Q: An arginine stands beside a hydrophobic patch on this target, an archaeal DUF86 domain-containing protein. How does the starting minibinder meet that surface?

Target: MDDRTVDRIVEQVTYVRESVTLLAELRETVTLSTYRDDRRKRDIVEREFQTSIEACLDIGSMVLQANGETVPETNADVFRLLATKGILDESCGRRMAEAAGFRNVLAHQYGTDINDEDVFNFLQHDLDLFGTYLRQIRAHLDEET

Starting binder: GKSRAEVFEEQLKEVYERAKERYKDKFAGKSNEEIYRIVREIYAEAFARVYGTSEEPPEDDVDFELFYLSFKRELRRLFQ

This is the structural model for those sequences.
């Protein structure tokens, strides 16, 4: 993997770290009830999830490209292919594919399809996913060098 | 002023720069497993200085993964 691709991956990991830090702080400030009633916090949480999942997608795509793979057209299939290739374990691939579907809803033009409880539950229970993903990516990169 | 997280980040930067200068010869020829263990220990030391010795950094830690990849990138640049 060339130095420019490594630099791009590190840049994207920086974005994931920044978003996860803010999400973890916000997680401590809400219950489901207060989350539903606080549009400003909902908007921030939604945006930060979109940003972090997009950064993970960009990392996964760069890893697939470096591995000689054609990058799939759908976001979820990027993560499924990473799992099929043994770069991610099956559980991480499935959870990231679900996150990609989640991100597609967050990016939807109309915005009215967003389920606030689903976003809140992801905030409360699934922030570890980003660390799990990056650990498996890092392990793969170390195997390739 | 500073939060514990901000103090940790400052400590990590200091340990990183000292390790980079001190360990450039030590890292030559090391396997990725050996480098991982050394970098993990450096990170854990900085973590202990801020959060205490009774805890270790989490295994699925985005901050560690960024630190590690950044450190590996600098090692590659030093040895090229």
């Amino acid at each position: 993997m060339d130095d420019r691709t490594v630099d791009r991956i590190v840049e994207q990991v920086t974005y994931v770290r920044e978003s996860v830090t803010l999400l973890a702080e916000l997680r401590e400030t809400v219950t489901l009830s207060t989350y539903r009633d606080d549009r400003r916090k909902r908007d921030i949480v939604e945006r930060e999830f979109q940003t972090s999942i997009e950064a993970c997608l960009d990392i996964g795509s760069m890893v697939l490209q470096a591995n000689g793979e054609t990058v799939p057209e759908t976001n979820a299939d990027v993560f499924r292919l990473l799992a099929t290739k043994g770069i991610l374990d099956e559980s991480c691939g499935r959870r990231m594919a679900e996150a990609a579907g989640f991100r597609n809803v967050l990016a939807h033009q109309y915005g009215t399809d967003i389920n606030d409880e689903d976003v809140f539950n992801f905030l409360q229970h699934d922030l570890d996913l980003f660390g799990t993903y990056l650990r498996q990516i890092r392990a793969h990169l170390d195997e390739e060098t | 002023g500073k939060s514990r997280a901000e103090v940790f980040e400052e400590q990590l930067k200091e340990v990183y720069e000292r390790a980079k200068e001190r360990y450039k010869d030590k890292f030559a020829g090391k396997s990725n497993e050996e480098i991982y263990r050394i970098v993990r220990e450096i990170y854990a030391e900085a973590f202990a200085r801020v959060y205490g010795t009774s805890e270790e950094p989490p295994e699925d830690d985005v901050d560690f993964e960024l630190f590690y990849l950044s450190f590996k990138r600098e090692l590659r640049r030093l040895f090229q």

A: All structures and outcomes here are computed, so any verdict on binding is a prediction, not a measurement. That arginine, R17, forms salt bridges with binder E9 and D63. From the binder's third helix, V62 and L66 cover the patch around target V13, F130 and L134. Binder D60 and E65 pair with target R135 and R138, while K72 pairs with target D142, and R73 and R77 with target D7.

Q: What happens with the binder mutations N32D and L78E?

A: The pair is predicted to be very harmful. In helix 2, N32 hydrogen-bonds to target T145 and the backbone of D142. Aspartate loses the backbone bond and brings a negative charge close to D142, which suggests repulsion. Position 78 has no lasting target contact either way, but may contribute.

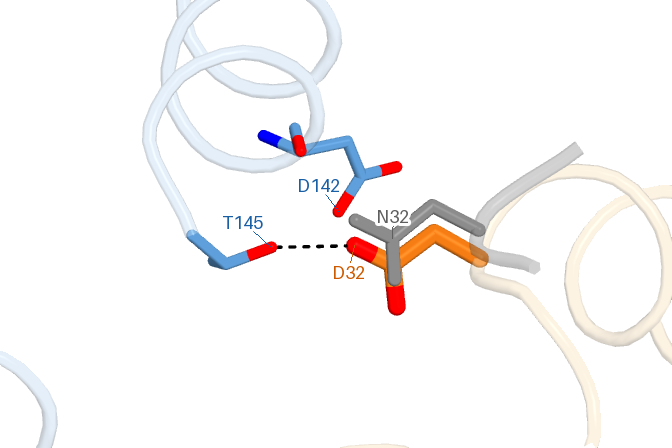
N32D beside target D142 and T145, with the old side chain gray, the new one orange and target residues blue. Here and below, any dashes link polar atoms that lie close in one sampled model; some don't hold up in repeat predictions, and the text doesn't count them.

Q: And Y23L with L66N?

A: This variant is predicted to be helpful and becomes the best design so far, the base for what follows. N66 still rests against target V13, T14 and R17, and its amide adds a hydrogen bond to T14. Binder L69 settles against target V13 and R138, while V62 shifts from target V16 to V20. A polar side chain plausibly suits this edge of the patch, although Y23L, away from the interface, could share the credit.

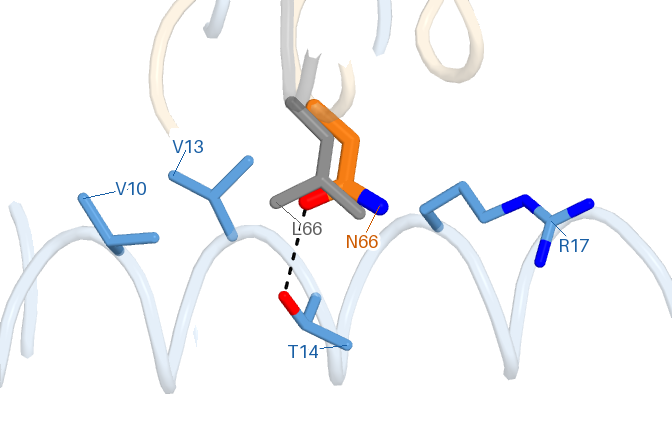
L66N among target V10, V13, T14 and R17.

Q: What about E59D and D61L?

A: They are predicted to be strongly harmful. These loop residues only graze target R135 and G131, yet the variant has no reliable docked structure. Such faint contacts don't explain that; perhaps the loop changes shape.

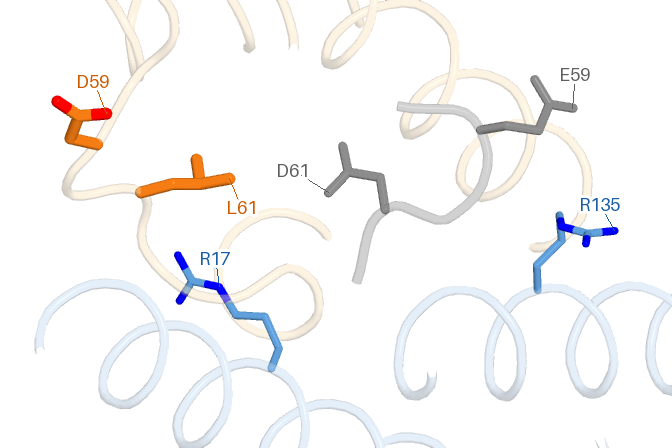
E59D and D61L overlaid on the earlier pose, with target R17 and R135.

Q: How do N66L and K72V fare?

A: Together they are predicted to be harmful. Leucine keeps the packing at 66 but cannot hydrogen-bond to target T14, and valine drops K72's salt bridge to target D142. New hydrogen bonds, from binder Y36 to target R138 and binder R76 to target T145, apparently don't compensate. N66 and K72 stay.

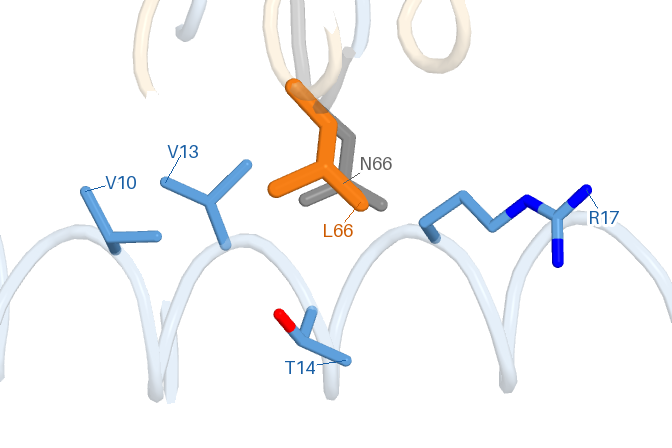
N66L beside target V10, V13, T14 and R17.

Q: And D63E with N66F?

A: That is predicted to be very harmful. D63 paired with target R17, and N66 bonded to target T14; the variant cannot be placed with confidence. Glutamate keeps the charge but reaches farther, and phenylalanine replaces an amide with a large ring, so crowding is one possibility.

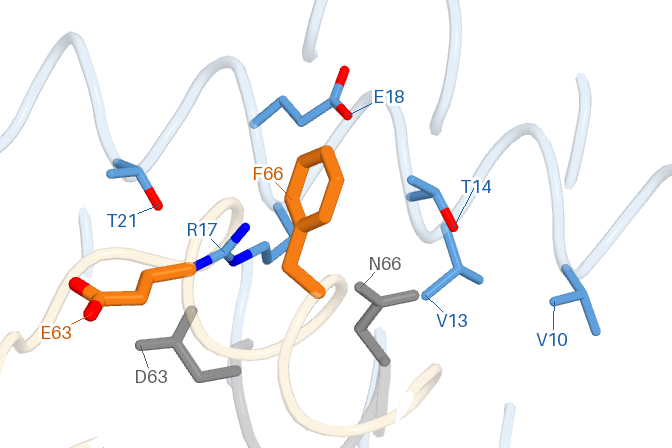
N66F and D63E overlaid on the earlier pose, near target V13, T14 and R17.

Q: What do E9Y and R76Y do?

A: They are predicted to be severely harmful, leaving no dependable binding geometry. In the best design so far, E9 no longer holds target R17, and R76 only brushes target D3 and T145. The contacts offer no clear cause.

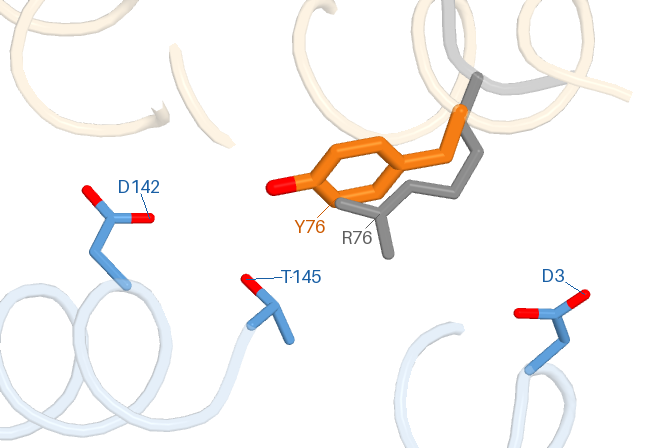
R76Y overlaid on the earlier pose, with target D3, D142 and T145.

Q: What about V7I with E59A?

A: This pair is predicted to be very harmful, and the binder's placement becomes uncertain. V7, in helix 1, lies outside the interface. Alanine at 59 removes a negative charge near target R135, which might matter, but that contact was marginal.

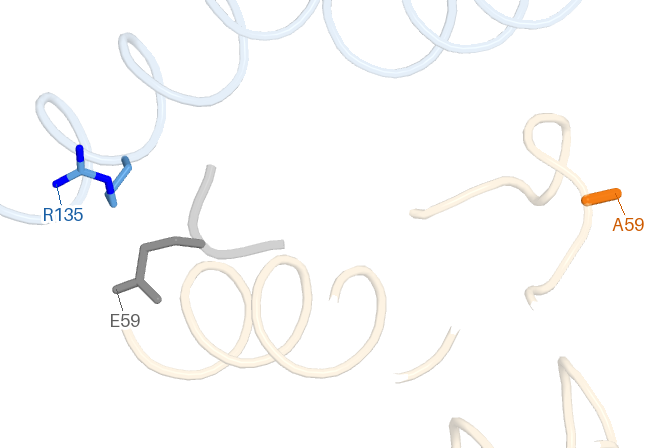
E59A overlaid on the earlier pose, near target R135.

Q: And E59A with E65D?

A: These are predicted to be strongly harmful, with no convincing complex. E65 lay along target L134, R135 and R138, forming a salt bridge with R138. Aspartate may be too short to do the same, but E59A also appeared in the previous loss, so the cause is unresolved.

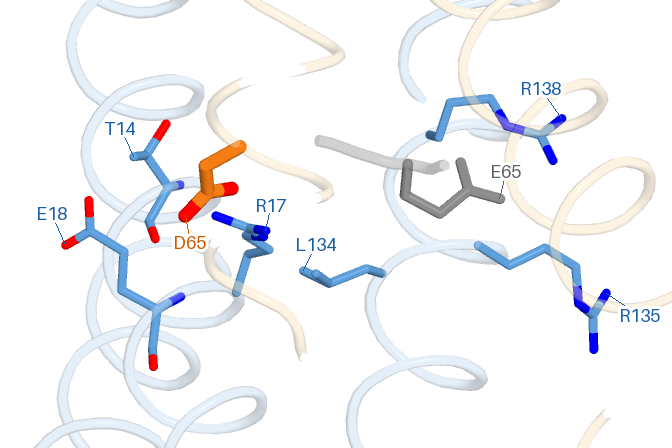
E65D overlaid on the earlier pose, near target L134, R135 and R138.

Q: How does D60H with N66H turn out?

A: It is predicted to be very harmful. From the loop, D60 hydrogen-bonded to target T132 and paired with R135; histidine lacks the negative charge for that pairing. The other histidine puts a ring where N66 met target T14. The resulting structure is too uncertain to assign new contacts.

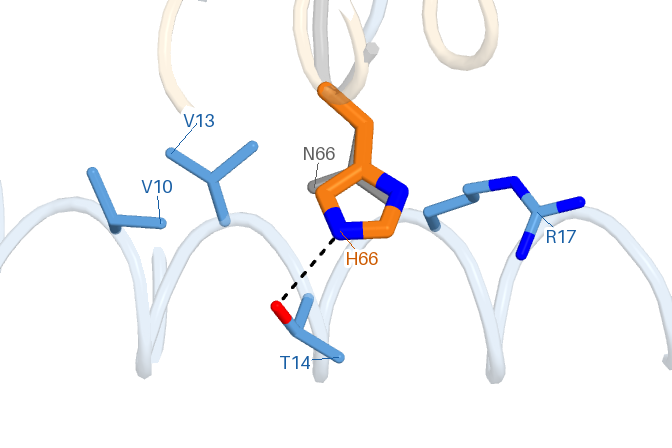
N66H with target V10, V13, T14 and R17.

Q: What about Y68N and R73N?

A: The combination is predicted to be severely harmful and yields no trustworthy docking. Y68 lay against target R138 and hydrogen-bonded to D142, while R73 formed a salt bridge with target D7. Short, neutral asparagines probably replace neither the ring's surface nor the arginine's reach and charge.

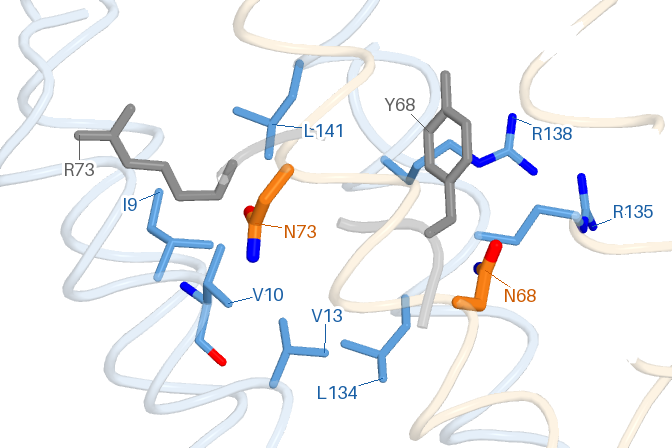
R73N and Y68N overlaid on the earlier pose, near target V10, V13, R138 and L141.

Q: And D60L with D63E?

A: They are predicted to be very harmful, and no clear binding mode emerges. Leucine cannot reproduce D60's polar bonds to target T132 and R135. The longer acid at 63 may also fit poorly beside target R17, but the effects cannot be separated.

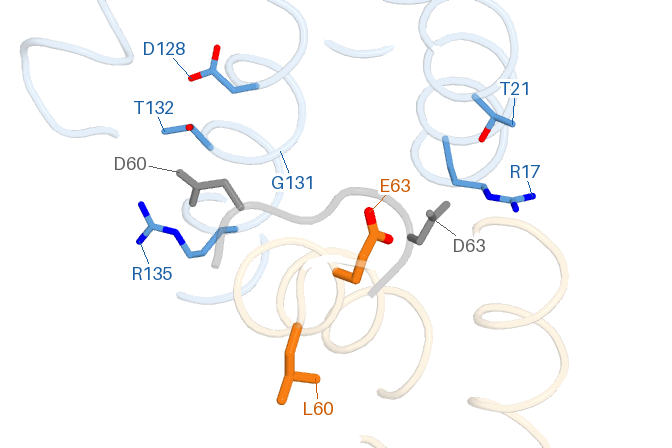
D60L and D63E overlaid on the earlier pose, near target R17, T132 and R135.

Q: What comes of E65L with N66H?

A: This variant is predicted to be strongly harmful and has no reliable placement. Leucine could in principle cover target L134, but it cannot balance target R138's charge as E65 did. The amide facing target T14 is replaced too, so either change could be responsible.

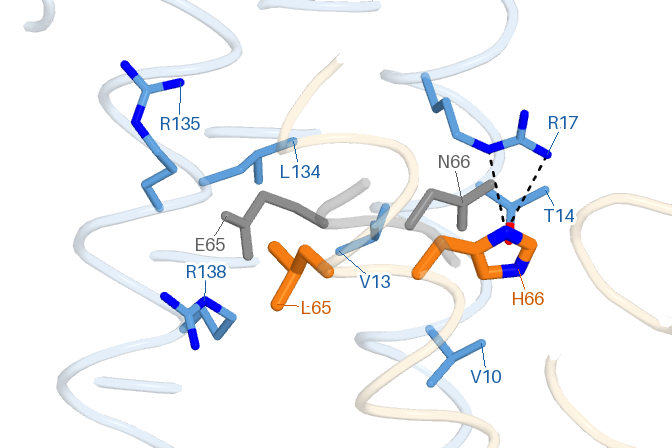
N66H and E65L near target T14, R17, L134 and R138.

Q: How about D63W and N66Y?

A: These are predicted to be very harmful. Compact polar residues facing target R17 and T14 become bulky aromatics one helical turn apart. They may keep the helix from seating, though there is no dependable structure to confirm it.

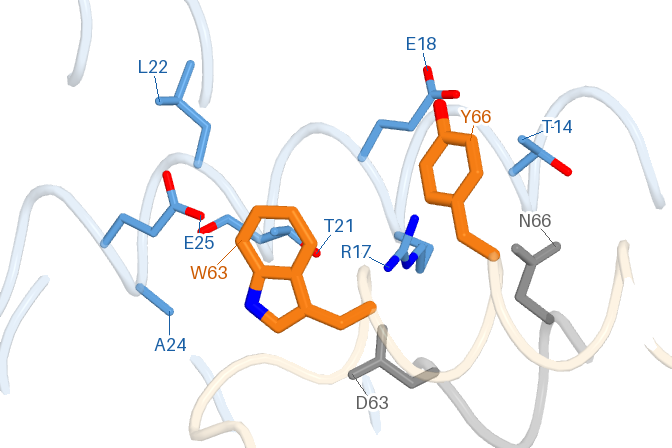
N66Y and D63W overlaid on the earlier pose, near target T14, R17, E18 and T21.

Q: And N32D with D61E?

A: The pair is predicted to be severely harmful, leaving the docking unresolved. D61 only skimmed target G131, whereas N32 bonded to the backbone of target D142. Both variants with N32D fare badly, consistent with an acid being unwelcome there, but neither isolates it.

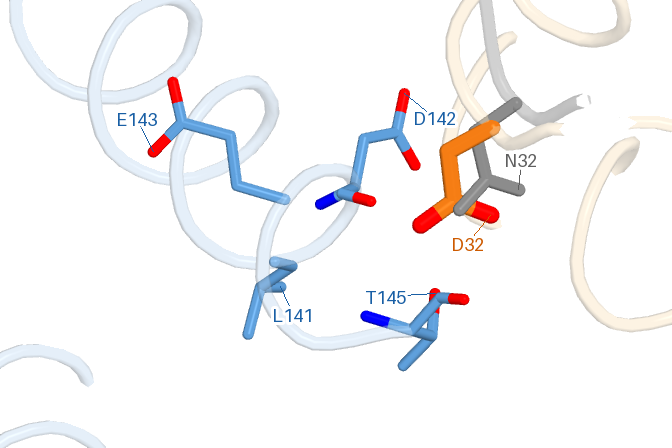
N32D overlaid on the earlier pose, with target L141, D142, E143 and T145.

Q: What do E9Q and Y36S do?

A: They are predicted to be very harmful, with no credible bound arrangement. E9 had no persistent target contact, but Y36 leaned from helix 2 onto target R138. Serine is probably too small to supply that surface.

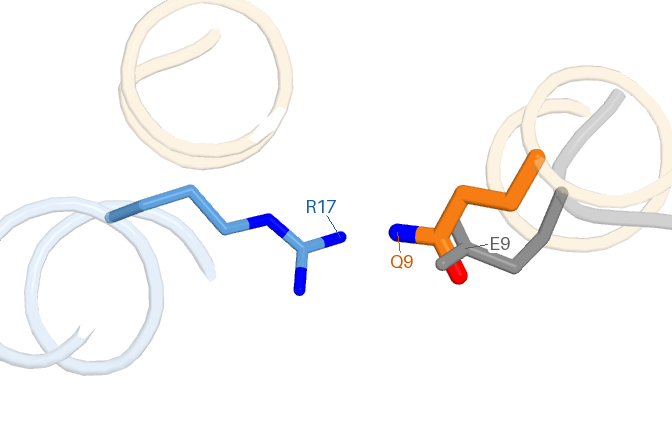
E9Q overlaid on the earlier pose, near target R17.

Q: What about N66H with K72F?

A: That is predicted to be strongly harmful. H66 keeps the packing and the hydrogen bond to target T14, while F72 trades the salt bridge with target D142 for contact with T145. Binder V62 and E65 also lose packing against target V20 and R138, respectively. New contacts with target M1 and V6 don't rescue it, and the T14 bond alone seems insufficient.

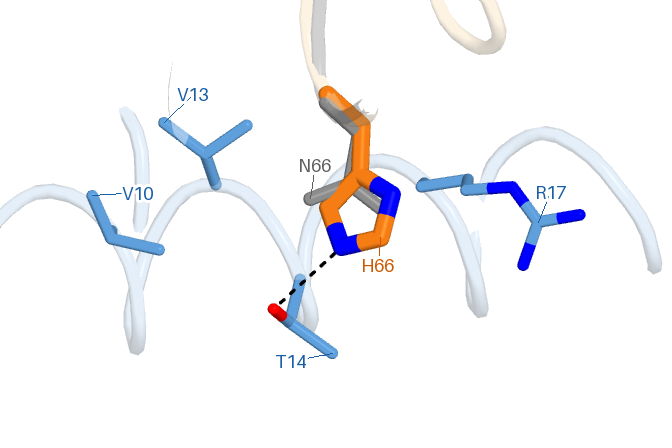
N66H beside target V10, V13, T14 and R17.

Q: And K26T with D63S?

A: This variant is predicted to be helpful, and both mutations join the best design so far. Loop position 26 has no lasting target contact before or after. S63 gives up the salt bridge and only grazes target R17, so that bridge appears dispensable. A small residue may leave R17 more room, which would fit the losses with glutamate and tryptophan, but K26T may contribute too.

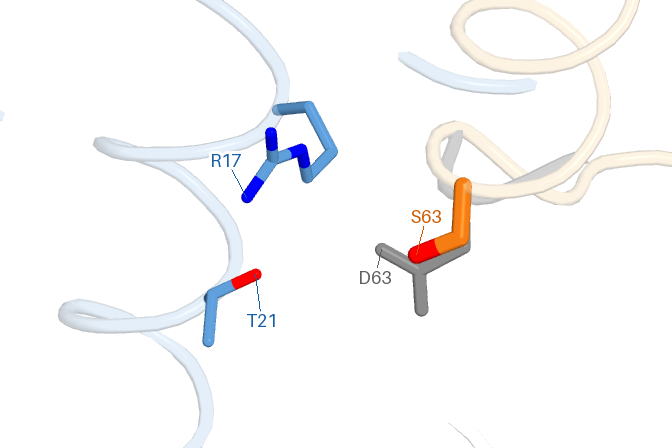
D63S beside target R17 and T21.

Q: How do V7I and Q11M fare on that design?

A: They are predicted to be very harmful, and the complex becomes uncertain. Neither helix 1 residue was in steady contact with the target, so the interface doesn't explain this.

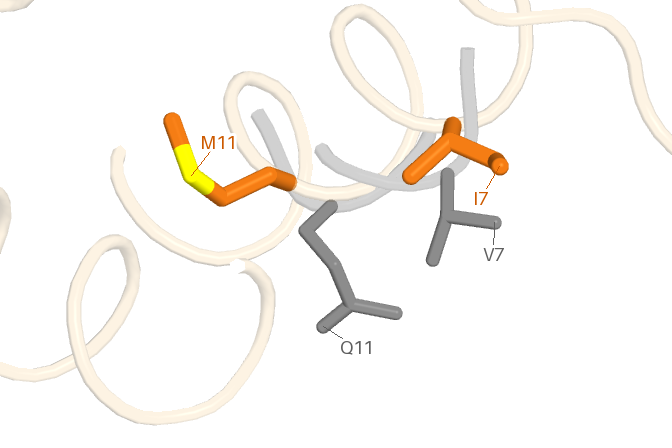
V7I and Q11M overlaid on the earlier pose, with no target residue close enough to draw.

Q: And R37E with K72I?

A: These are predicted to be strongly harmful, with no well-defined docking. Isoleucine cannot make K72's salt bridge to target D142, echoing valine and phenylalanine. R37 had no stable target contact, though reversing its charge could also matter.

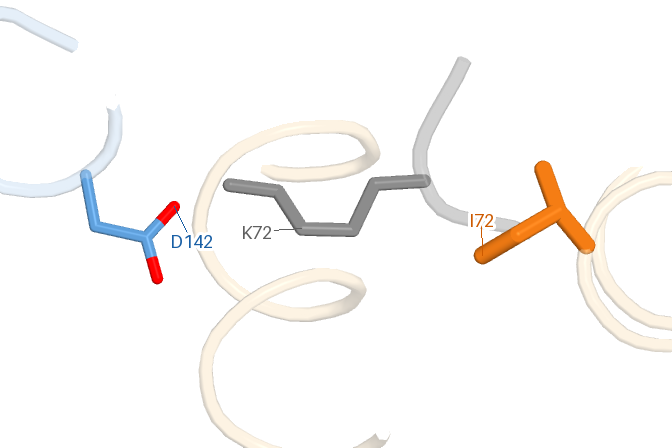
K72I overlaid on the earlier pose, near target D142.

Q: Which design comes out best overall?

A: The one carrying Y23L, K26T, D63S and L66N. It is predicted to be far better than the start, with a confidently modelled interface in which N66 hydrogen-bonds to target R17 as well as T14.

Final binder: GKSRAEVFEEQLKEVYERAKERLKDTFAGKSNEEIYRIVREIYAEAFARVYGTSEEPPEDDVSFENFYLSFKRELRRLFQ

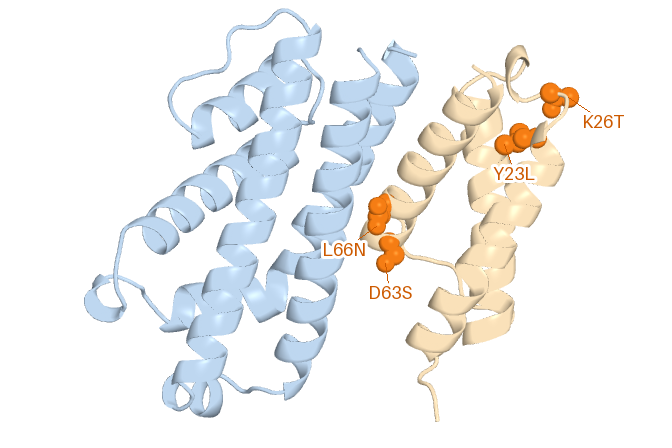
The final complex, with the target pale blue, the binder pale orange and side chains that differ from the start as orange spheres.

Q: So what does this target want from a binder?

A: The predictions favor a helix with hydrophobic residues framed by matching charges. Binder V62 covers target V20, F130 and L134, and L69 rests on target V13 and R138. The acids D60 and E65 meet target R135 and R138, while long basic residues reach the target's acids: K72 for D142, and R73 and R77 for D7. Binder Y36 and Y68 lie against target R138, and a neutral amide at 32 bonds to the backbone of target D142.

Near target R17, the predictions favor compact, neutral polar residues: serine at 63 and asparagine at 66. They disfavor variants with rings at either position, glutamate at 63, aspartate at 32, hydrophobic residues at 72, or changes across the acidic loop at 59 to 61 or at E65. Because the mutations came in pairs, each preference remains an inference, and even positions outside the interface cannot be assumed free to change.